Near the end of the target's chain, a valine in a strand offers its backbone to whatever lies alongside, so a binder can add a strand of its own there. Around that valine the surface is mostly greasy, with charged residues at the edges. The target is TeaD, a TRAP-T-associated universal stress protein from Andreesenia angusta. Everything said here about structure, contacts or binding is computed by a prediction model; none of it is measured in a laboratory.

Target sequence: MGAKKILIPVDGSKRSLDAINMVKSLFSGEELDIHLLHVVEMNYIIQEDVQKELLKVSDNILDKAAELLGDYSINKVSLMGTPYKDIVEYAEKENIDMIVMTRMGLSGLQRYLVGSVTSKVISNTSVPVLIVPEGDK

Starting binder, 88 residues: MSKEEIEKLVEKILDKAEKEEELVVEDVSYEDMLEVVKQLAEKVKERAKLKNLTVYFEGDKLIVEIYPSGKPVRFILSKEEFEKEEKQ

Here is the predicted structure of the unmutated complex.
């Protein structure tokens, strides 16, 4: 019976605002445990100081998203790996009640398109997924 | 809608999803749509025949896709849009 656990994967784009606004609207007045997750995609190992720089950028992305949420309980999580796998595994590990994502498709013109990360999450999780419209209006 | 009416609608959607039957529901306010989403997210986990829930807003509609097997069952909840012929 505790706070709802909401996972919001973020990528530093304005889409984070759309997802955050939807969560605020959906759960207005409720106590939430928000998990902000950014996955640094590692298609190959870059083992010098570059990893640390990428994680600093990731932390910056998470900080900016957290500022949009104000007074909610927020867990900021930065992972390196494969975005859809990390999202699905994190949601299971942390007993997430809902994943809130954007389409990540072609911008503005094809609202019915679903991006590859989003479609893979939908296909690989039993956690409810809310797809928010992208706010190009 | 009352709390009891929303609960009945949610159960009806889940029951129809298990039977692979689609449904369109009109005159659902935005606030009621939000409550339906929250209850569906909670209750779908209790239905062993249902695998996934994907929900998205499109204009004044809420689209719910529930996967009892490999093919989604689609539900559309519609706000009171233009049933009045006089939109002025």
């Amino acid at each position: 019976m505790g706070a709802k656990k909401i996972l919001i994967p973020v990528d530093g784009s304005k889409r984070s605002l759309d997802a955050i606004n939807m969560v605020k609207s959906l759960f207005s007045g409720e106590e939430l445990d928000i998990h902000l997750l950014h996955v640094v995609e590692m298609n190959y190992i870059i083992q010098e100081d570059v990893q640390k720089e990428l994680l600093k950028v990731s932390d910056n992305i998470l900080d900016k998203a957290a500022e949009l949420l104000g007074d909610y309980s927020i867990n900021k999580v930065s992972l390196m790996g494969t975005p859809y796998k990390d999202i699905v595994e994190y949601a299971e590990k942390e007993n997430i009640d809902m994943i809130v994502m954007t389409r990540m498709g072609l911008s503005g013109l094809q609202r019915y398109l679903v991006g590859s990360v989003t479609s893979k999450v939908i296909s690989n999780t039993s956690v409810p997924v809310l797809i928010v419209p992208e706010g190009d209006k | 809608m009352s709390k009891e009416e929303i609960e009945k609608l949610v159960e009806k959607i889940l029951d129809k999803a298990e039977k692979e039957e689609e449904l369109v529901v009109e005159d659902v306010s935005y606030e009621d749509m939000l409550e339906v989403v929250k209850q569906l997210a909670e209750k779908v986990k209790e239905r062993a025949k249902l695998k996934n829930l994907t929900v998205y807003f499109e204009g004044d509609k809420l689209i719910v896709e529930i996967y009892p097997s490999g093919k989604p069952v689609r539900f559309i909840l519609s706000k009171e849009e233009f049933e009045k012929e006089e939109k002025q």

The valine is Val129 of the target, with Leu130 and Ile131 following it. The binder's second strand runs beside them, and its Leu53 and Val55 share backbone hydrogen bonds with the target. The binder's second helix covers the target's Leu26 and Pro128, while its Lys38, Glu42 and Lys45 form salt bridges with the target's Glu30, Lys4 and Asp97. This starting design is the first reference, the design each variant is compared with.

Q: Val37 sits on the binder's second helix, against the target's Leu26. The first variant carries V37I, which adds a little nonpolar bulk. Does it help?

A: The variant is disfavored by the calculation, and the reference stays as it is. Ile37 still meets the target's Leu26, so the listed contacts do not explain the drop.

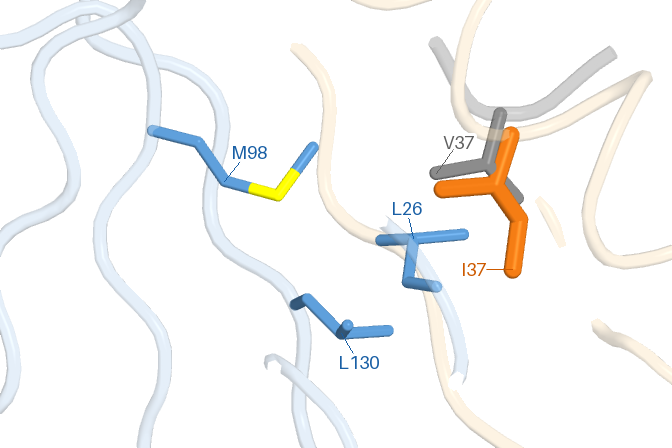
Close-up of V37I, with the old side chain gray, the new one orange and the target's Leu26, Met98 and Leu130 blue. Dashes in these pictures mark polar contacts in a single prediction; a bond that most other predictions lack is treated as absent in the text.

Q: The next variant joins two changes, V44L/Y56F. In the reference, Val44 on the helix only grazes the target's Pro128, while Tyr56 on the strand lies against the target's Ile131. What happens when both change?

A: This variant is expected to be a much weaker binder, and neither change is kept. The model settles on no dependable placement for it, so there are no new contacts to interpret, and the two changes cannot be told apart.

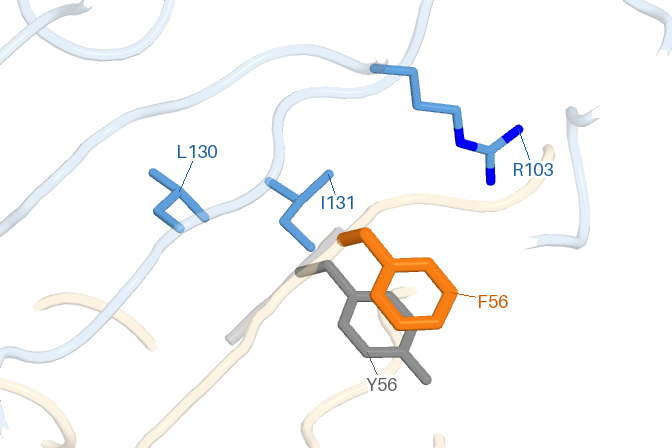
Close-up of Y56F beside the target's Arg103, Leu130 and Ile131.

Q: V37I returns, now paired with a strand change: V37I/T54V. Thr54 has only faint contact with the target's Ile122, Val129 and Ile131. How does the pair compare with the reference?

A: It is strongly favored by the calculation and becomes the new reference, carrying both Ile37 and Val54. Val54 now rests against the target's Ile122 and Ile131, and Ile37 keeps Leu26, though the binder's Lys45 no longer lies against Pro128. As V37I alone is disfavored, the gain seems to need T54V, probably because a nonpolar side chain suits these nonpolar neighbors better than threonine's hydroxyl.

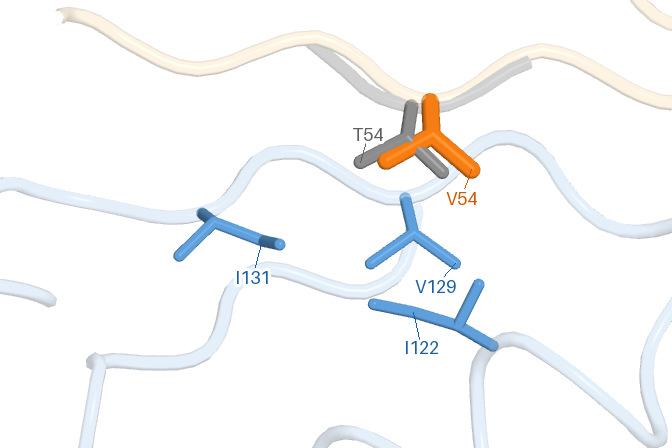
Close-up of T54V beside the target's Ile122, Val129 and Ile131.

Q: Val55, next along the strand, shares backbone hydrogen bonds with the target's Val129 and Ile131 and touches Leu130 with its side chain. What does the longer, flexible side chain of V55M do?

A: The variant is expected to be a stronger binder, so Met55 joins Ile37 and Val54 in the reference. The backbone bonds remain. The direct side-chain contact with the target's Leu130 is gone, but the binder's Ile37 now reaches that leucine and its Leu34 reaches Ser25, while Val54 gives up Ile131. The benefit may therefore come through neighboring binder residues.

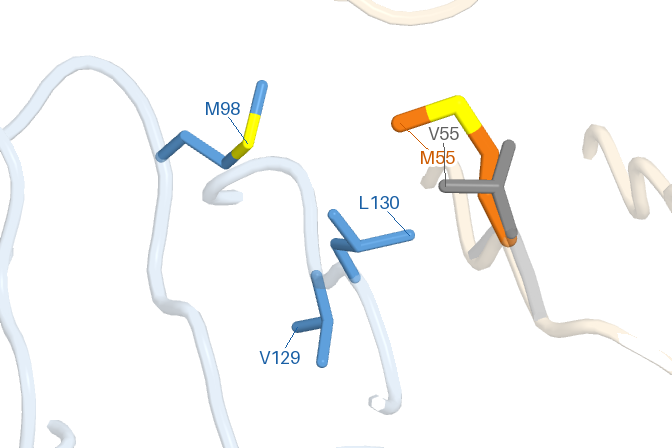
Close-up of V55M beside the target's Met98, Val129 and Leu130.

Q: Lys38, on the helix, lies over the target's Leu26 and Phe27, hydrogen-bonds to the backbone of Leu26 and forms a salt bridge with Glu30. Val54 touches Ile122. What follows from K38Q/V54F?

A: This variant is strongly disfavored, and the reference is unchanged. Gln38 keeps everything Lys38 had except the salt bridge, as glutamine has no charge to offer the target's Glu30. Phe54 touches Ile131 as well as Ile122, while the binder's Leu34 loses Ser25. The lost charge may contribute, but the pair does not show which change does the harm.

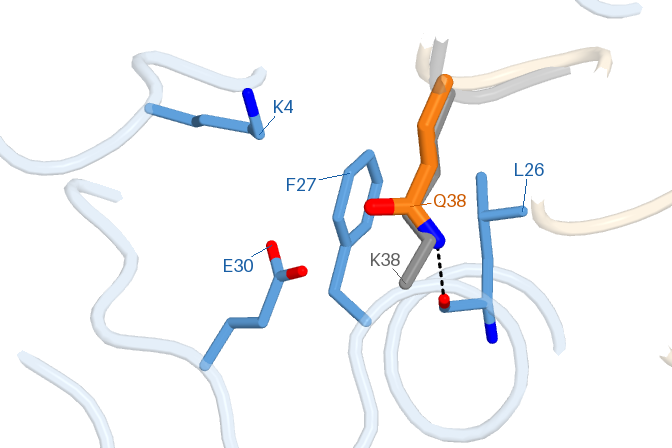
Close-up of K38Q beside the target's Lys4, Leu26, Phe27 and Glu30.

Q: Position 54 is now tested alone. Val54 rests against the target's Ile122; how does V54Y, larger and with a hydroxyl, fare there?

A: It is expected to be a weaker binder, and Val54 stays. Tyr54 still meets the target's Ile122, so the contact list shows no loss. Tyrosine's size or its polar hydroxyl may suit this nonpolar spot less well than compact valine.

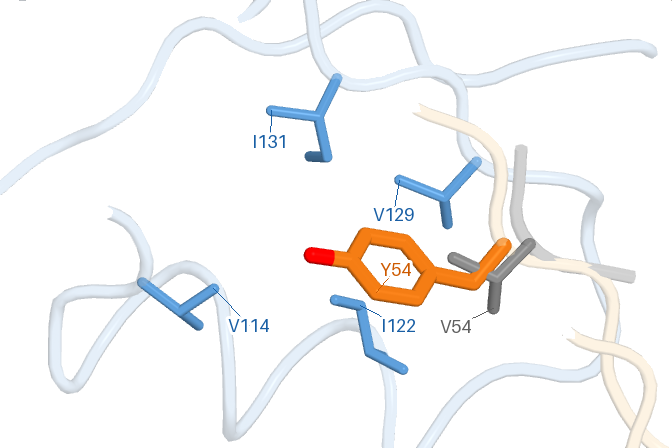
Close-up of V54Y beside the target's Val114, Ile122, Val129 and Ile131.

Q: Asn52 begins the binder's run of strand contacts, its side chain hydrogen-bonding to the backbone of the target's Thr125. Does the longer amide of N52Q change the result?

A: The calculation sees practically no difference, and the reference keeps Asn52. Gln52 holds the bond to the backbone of the target's Thr125 and adds one to that of Ile122. Both side chains end in the same polar amide, which probably explains why either is tolerated.

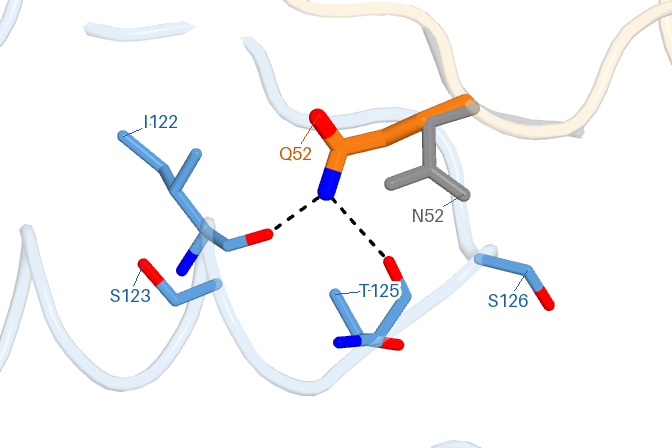
Close-up of N52Q beside the target's Ile122, Ser123, Thr125 and Ser126.

Q: In the reference, Ile37 on the helix touches three nonpolar target residues: Leu26, Met98 and Leu130. What is left when I37A cuts the side chain back?

A: This variant is expected to be a far weaker binder, and Ile37 remains. Ala37 has no lasting contact with the target, and the binder's Leu34 also loses Ser25. The likely reason is simple: alanine is too small to replace isoleucine's nonpolar surface.

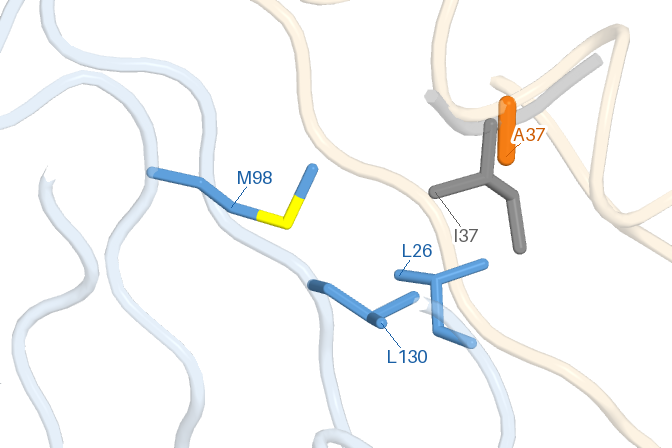
Close-up of I37A beside the target's Leu26, Met98 and Leu130.

Q: Leu53 touches the target's Pro128 and pairs, backbone to backbone, with Val129. Does L53V, a slightly smaller nonpolar residue, hold the same place?

A: It comes out level with the reference, which stays unchanged. Val53 keeps both contacts. Next to it, the binder's Asn52 gains contact with the target's Ser126 and Val127, including a hydrogen bond to the backbone of Val127. Leucine and valine are both nonpolar, which probably makes them interchangeable here.

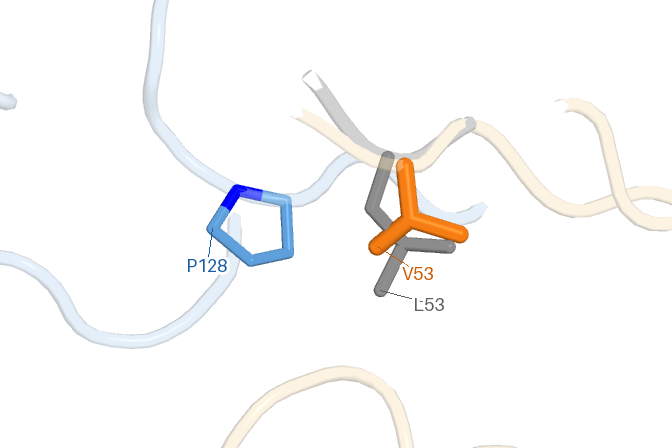
Close-up of L53V beside the target's Pro128.

Q: Leu34 lies on the helix, one turn before Ile37, and touches the target's Ser25 and Leu26. How does the binder take the much larger aromatic of L34W?

A: The variant is disfavored by the calculation, so Leu34 stays. Trp34 keeps the target's Leu26 but loses Ser25. Its bulk may be more than this spot accommodates well.

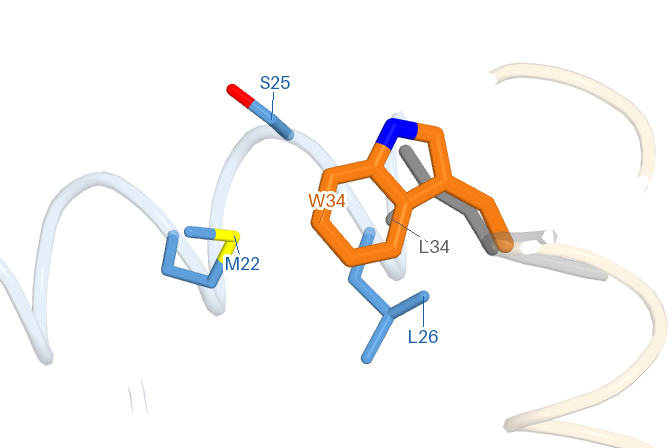
Close-up of L34W beside the target's Met22, Ser25 and Leu26.

Q: A smaller aromatic can be tried at the same place. With Leu34 still touching the target's Ser25 and Leu26, what does L34Y do?

A: It is predicted to bind about as well as the reference, and it is not carried forward. Tyr34 keeps both contacts and adds the target's Met22. An aromatic ring is evidently acceptable to the model here, but the extra contact brings no visible gain.

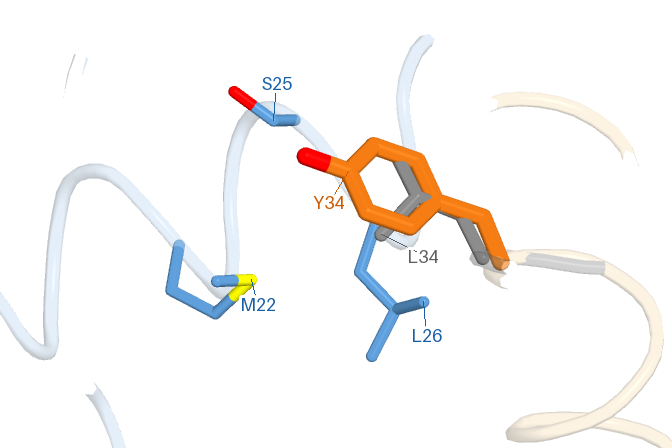
Close-up of L34Y beside the target's Met22, Ser25 and Leu26.

Q: Does the hydroxyl matter? L34F puts a plain aromatic ring where Leu34 meets the target's Ser25 and Leu26.

A: Again the variant and the reference are nearly even in the calculation, and Leu34 remains. Phe34 touches the target's Met22, Ser25 and Leu26, just as Tyr34 does. The hydroxyl therefore seems to matter little.

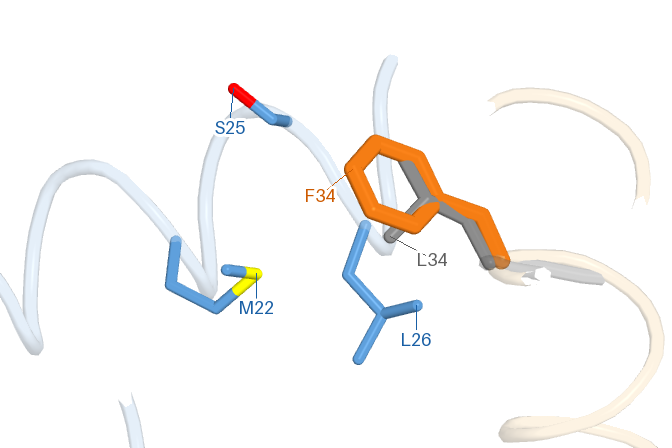
Close-up of L34F beside the target's Met22, Ser25 and Leu26.

Q: The next variant is L53H/E58Q. Leu53 touches the target's Pro128 and pairs with the backbone of Val129; Glu58, farther along the strand, forms a salt bridge with Arg103. What do the two changes do together?

A: They are strongly disfavored, and neither is kept. His53 retains both of Leu53's contacts, whereas Gln58 has no steady contact with the target. Elsewhere, the binder's Lys45 gains contact with Asp97 and Val54 with Ile131, while Leu34 loses Ser25. Losing the charge that pairs with Arg103 is a plausible cause, but the histidine may share the blame.

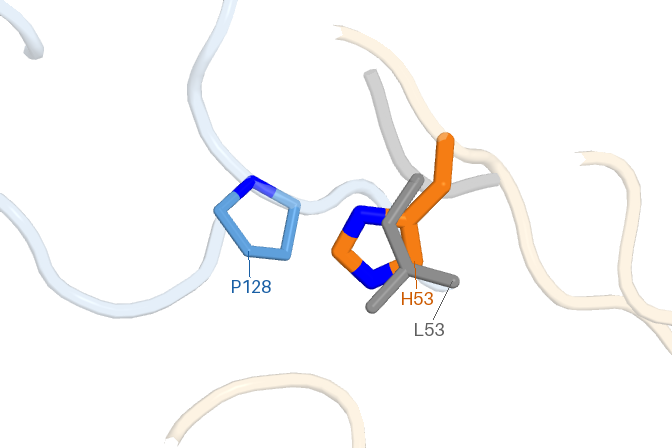
Close-up of L53H beside the target's Pro128.

Q: K38N/F57V touches both the helix and the strand. Lys38 contacts the target's Leu26 and Phe27 and bridges to Glu30; Phe57 lies against Met22 and Pro133, and its backbone hydrogen-bonds to Arg103. How does this pair do?

A: It is expected to be a much weaker binder, and the reference holds. Asn38 hydrogen-bonds to the target's Lys4 and Glu30 and still touches Phe27, but loses Leu26 and the salt bridge. Val57 keeps Met22 and Pro133, while its backbone bonds to that of Ile131 instead of to Arg103. The shorter, uncharged Asn38 may be part of the problem, though the pair leaves this open.

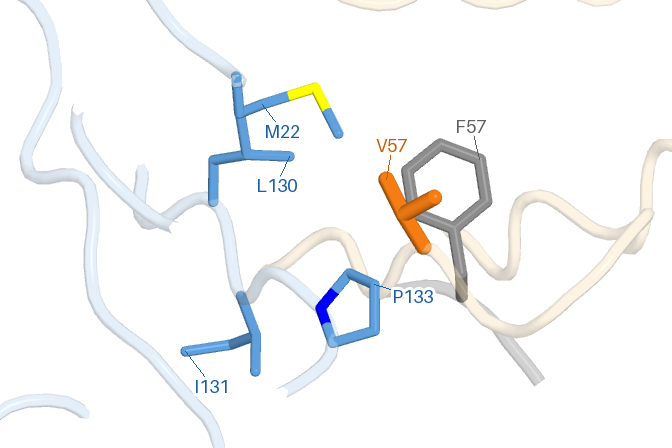
Close-up of F57V beside the target's Met22, Leu130, Ile131 and Pro133.

Q: In Y30H/V54F, phenylalanine returns to position 54 with a different partner. Tyr30, on the helix, has only slight contact with the target's Met22 in the reference, and Val54 touches Ile122. Does this combination fare differently?

A: The variant is disfavored, and both original residues stay. His30 has no steady contact with the target, while Phe54 touches Ile122, Val129 and Ile131. More contact at position 54 evidently does not guarantee a better prediction, and the contacts do not settle which change is responsible.

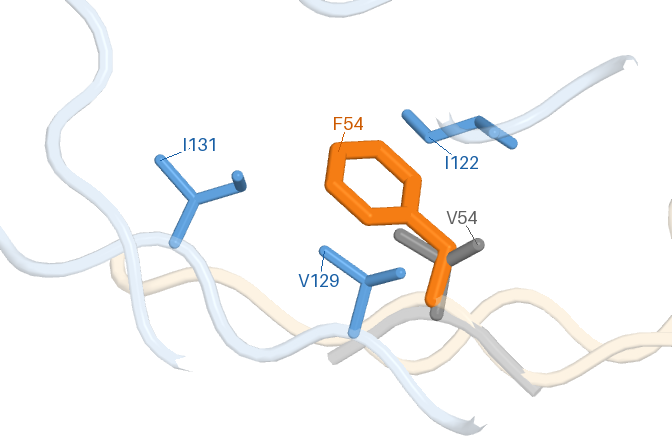
Close-up of V54F beside the target's Ile122, Val129 and Ile131.

Q: Ser69 lies in a binder loop and touches nothing on the target. Does S69D, which adds a negative charge there, matter?

A: The calculation rates the two designs about equal, and Ser69 stays. Asp69 does not touch the target either, which probably explains why so little changes, although the binder's Leu34 loses its contact with Ser25.

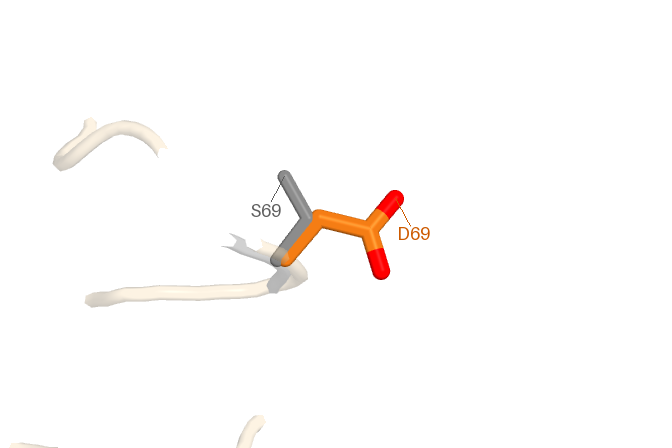
Close-up of S69D, where no target residue is close enough to be drawn.

The best design overall is therefore the starting binder with V37I/T54V/V55M, predicted to be a far stronger binder than the original.

Final binder: MSKEEIEKLVEKILDKAEKEEELVVEDVSYEDMLEVIKQLAEKVKERAKLKNLVMYFEGDKLIVEIYPSGKPVRFILSKEEFEKEEKQ

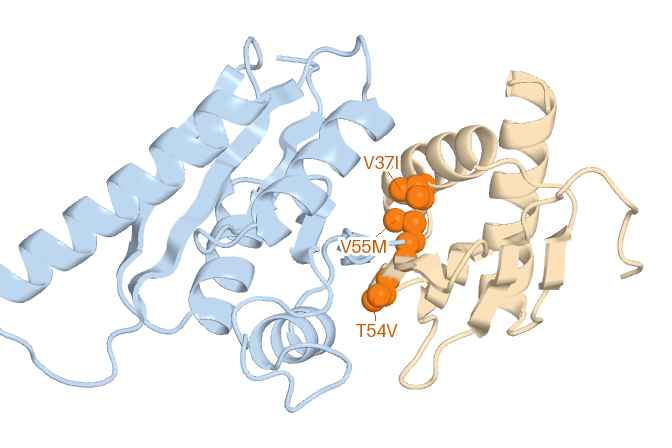
The whole final complex, with the target pale blue, the binder pale orange and the side chains that differ from the start shown as orange spheres.

What does this target want from a binder? The predictions favor a strand beside the target's Val129 and Ile131, held by the backbones of positions 53 and 55, with a nonpolar helix face over Leu26. Position 37 wants a sizeable nonpolar side chain: isoleucine works alongside Val54, although it did not help alone in the starting design, and alanine is much worse. Position 54 favors compact, nonpolar valine over tyrosine; phenylalanine also does poorly, but is tried only in pairs. Methionine is preferred to valine at 55. Position 34 accepts leucine, phenylalanine or tyrosine, but not tryptophan. Asparagine and glutamine look equal at 52, as do leucine and valine at 53. At the charged edges, it seems wise to keep Lys38 facing the target's Glu30 and Glu58 facing Arg103, since every variant that removes either charge does much worse, though always with a second change present. Above all, avoid shrinking position 37, and do not assume that a larger side chain with more contacts will earn a stronger predicted affinity.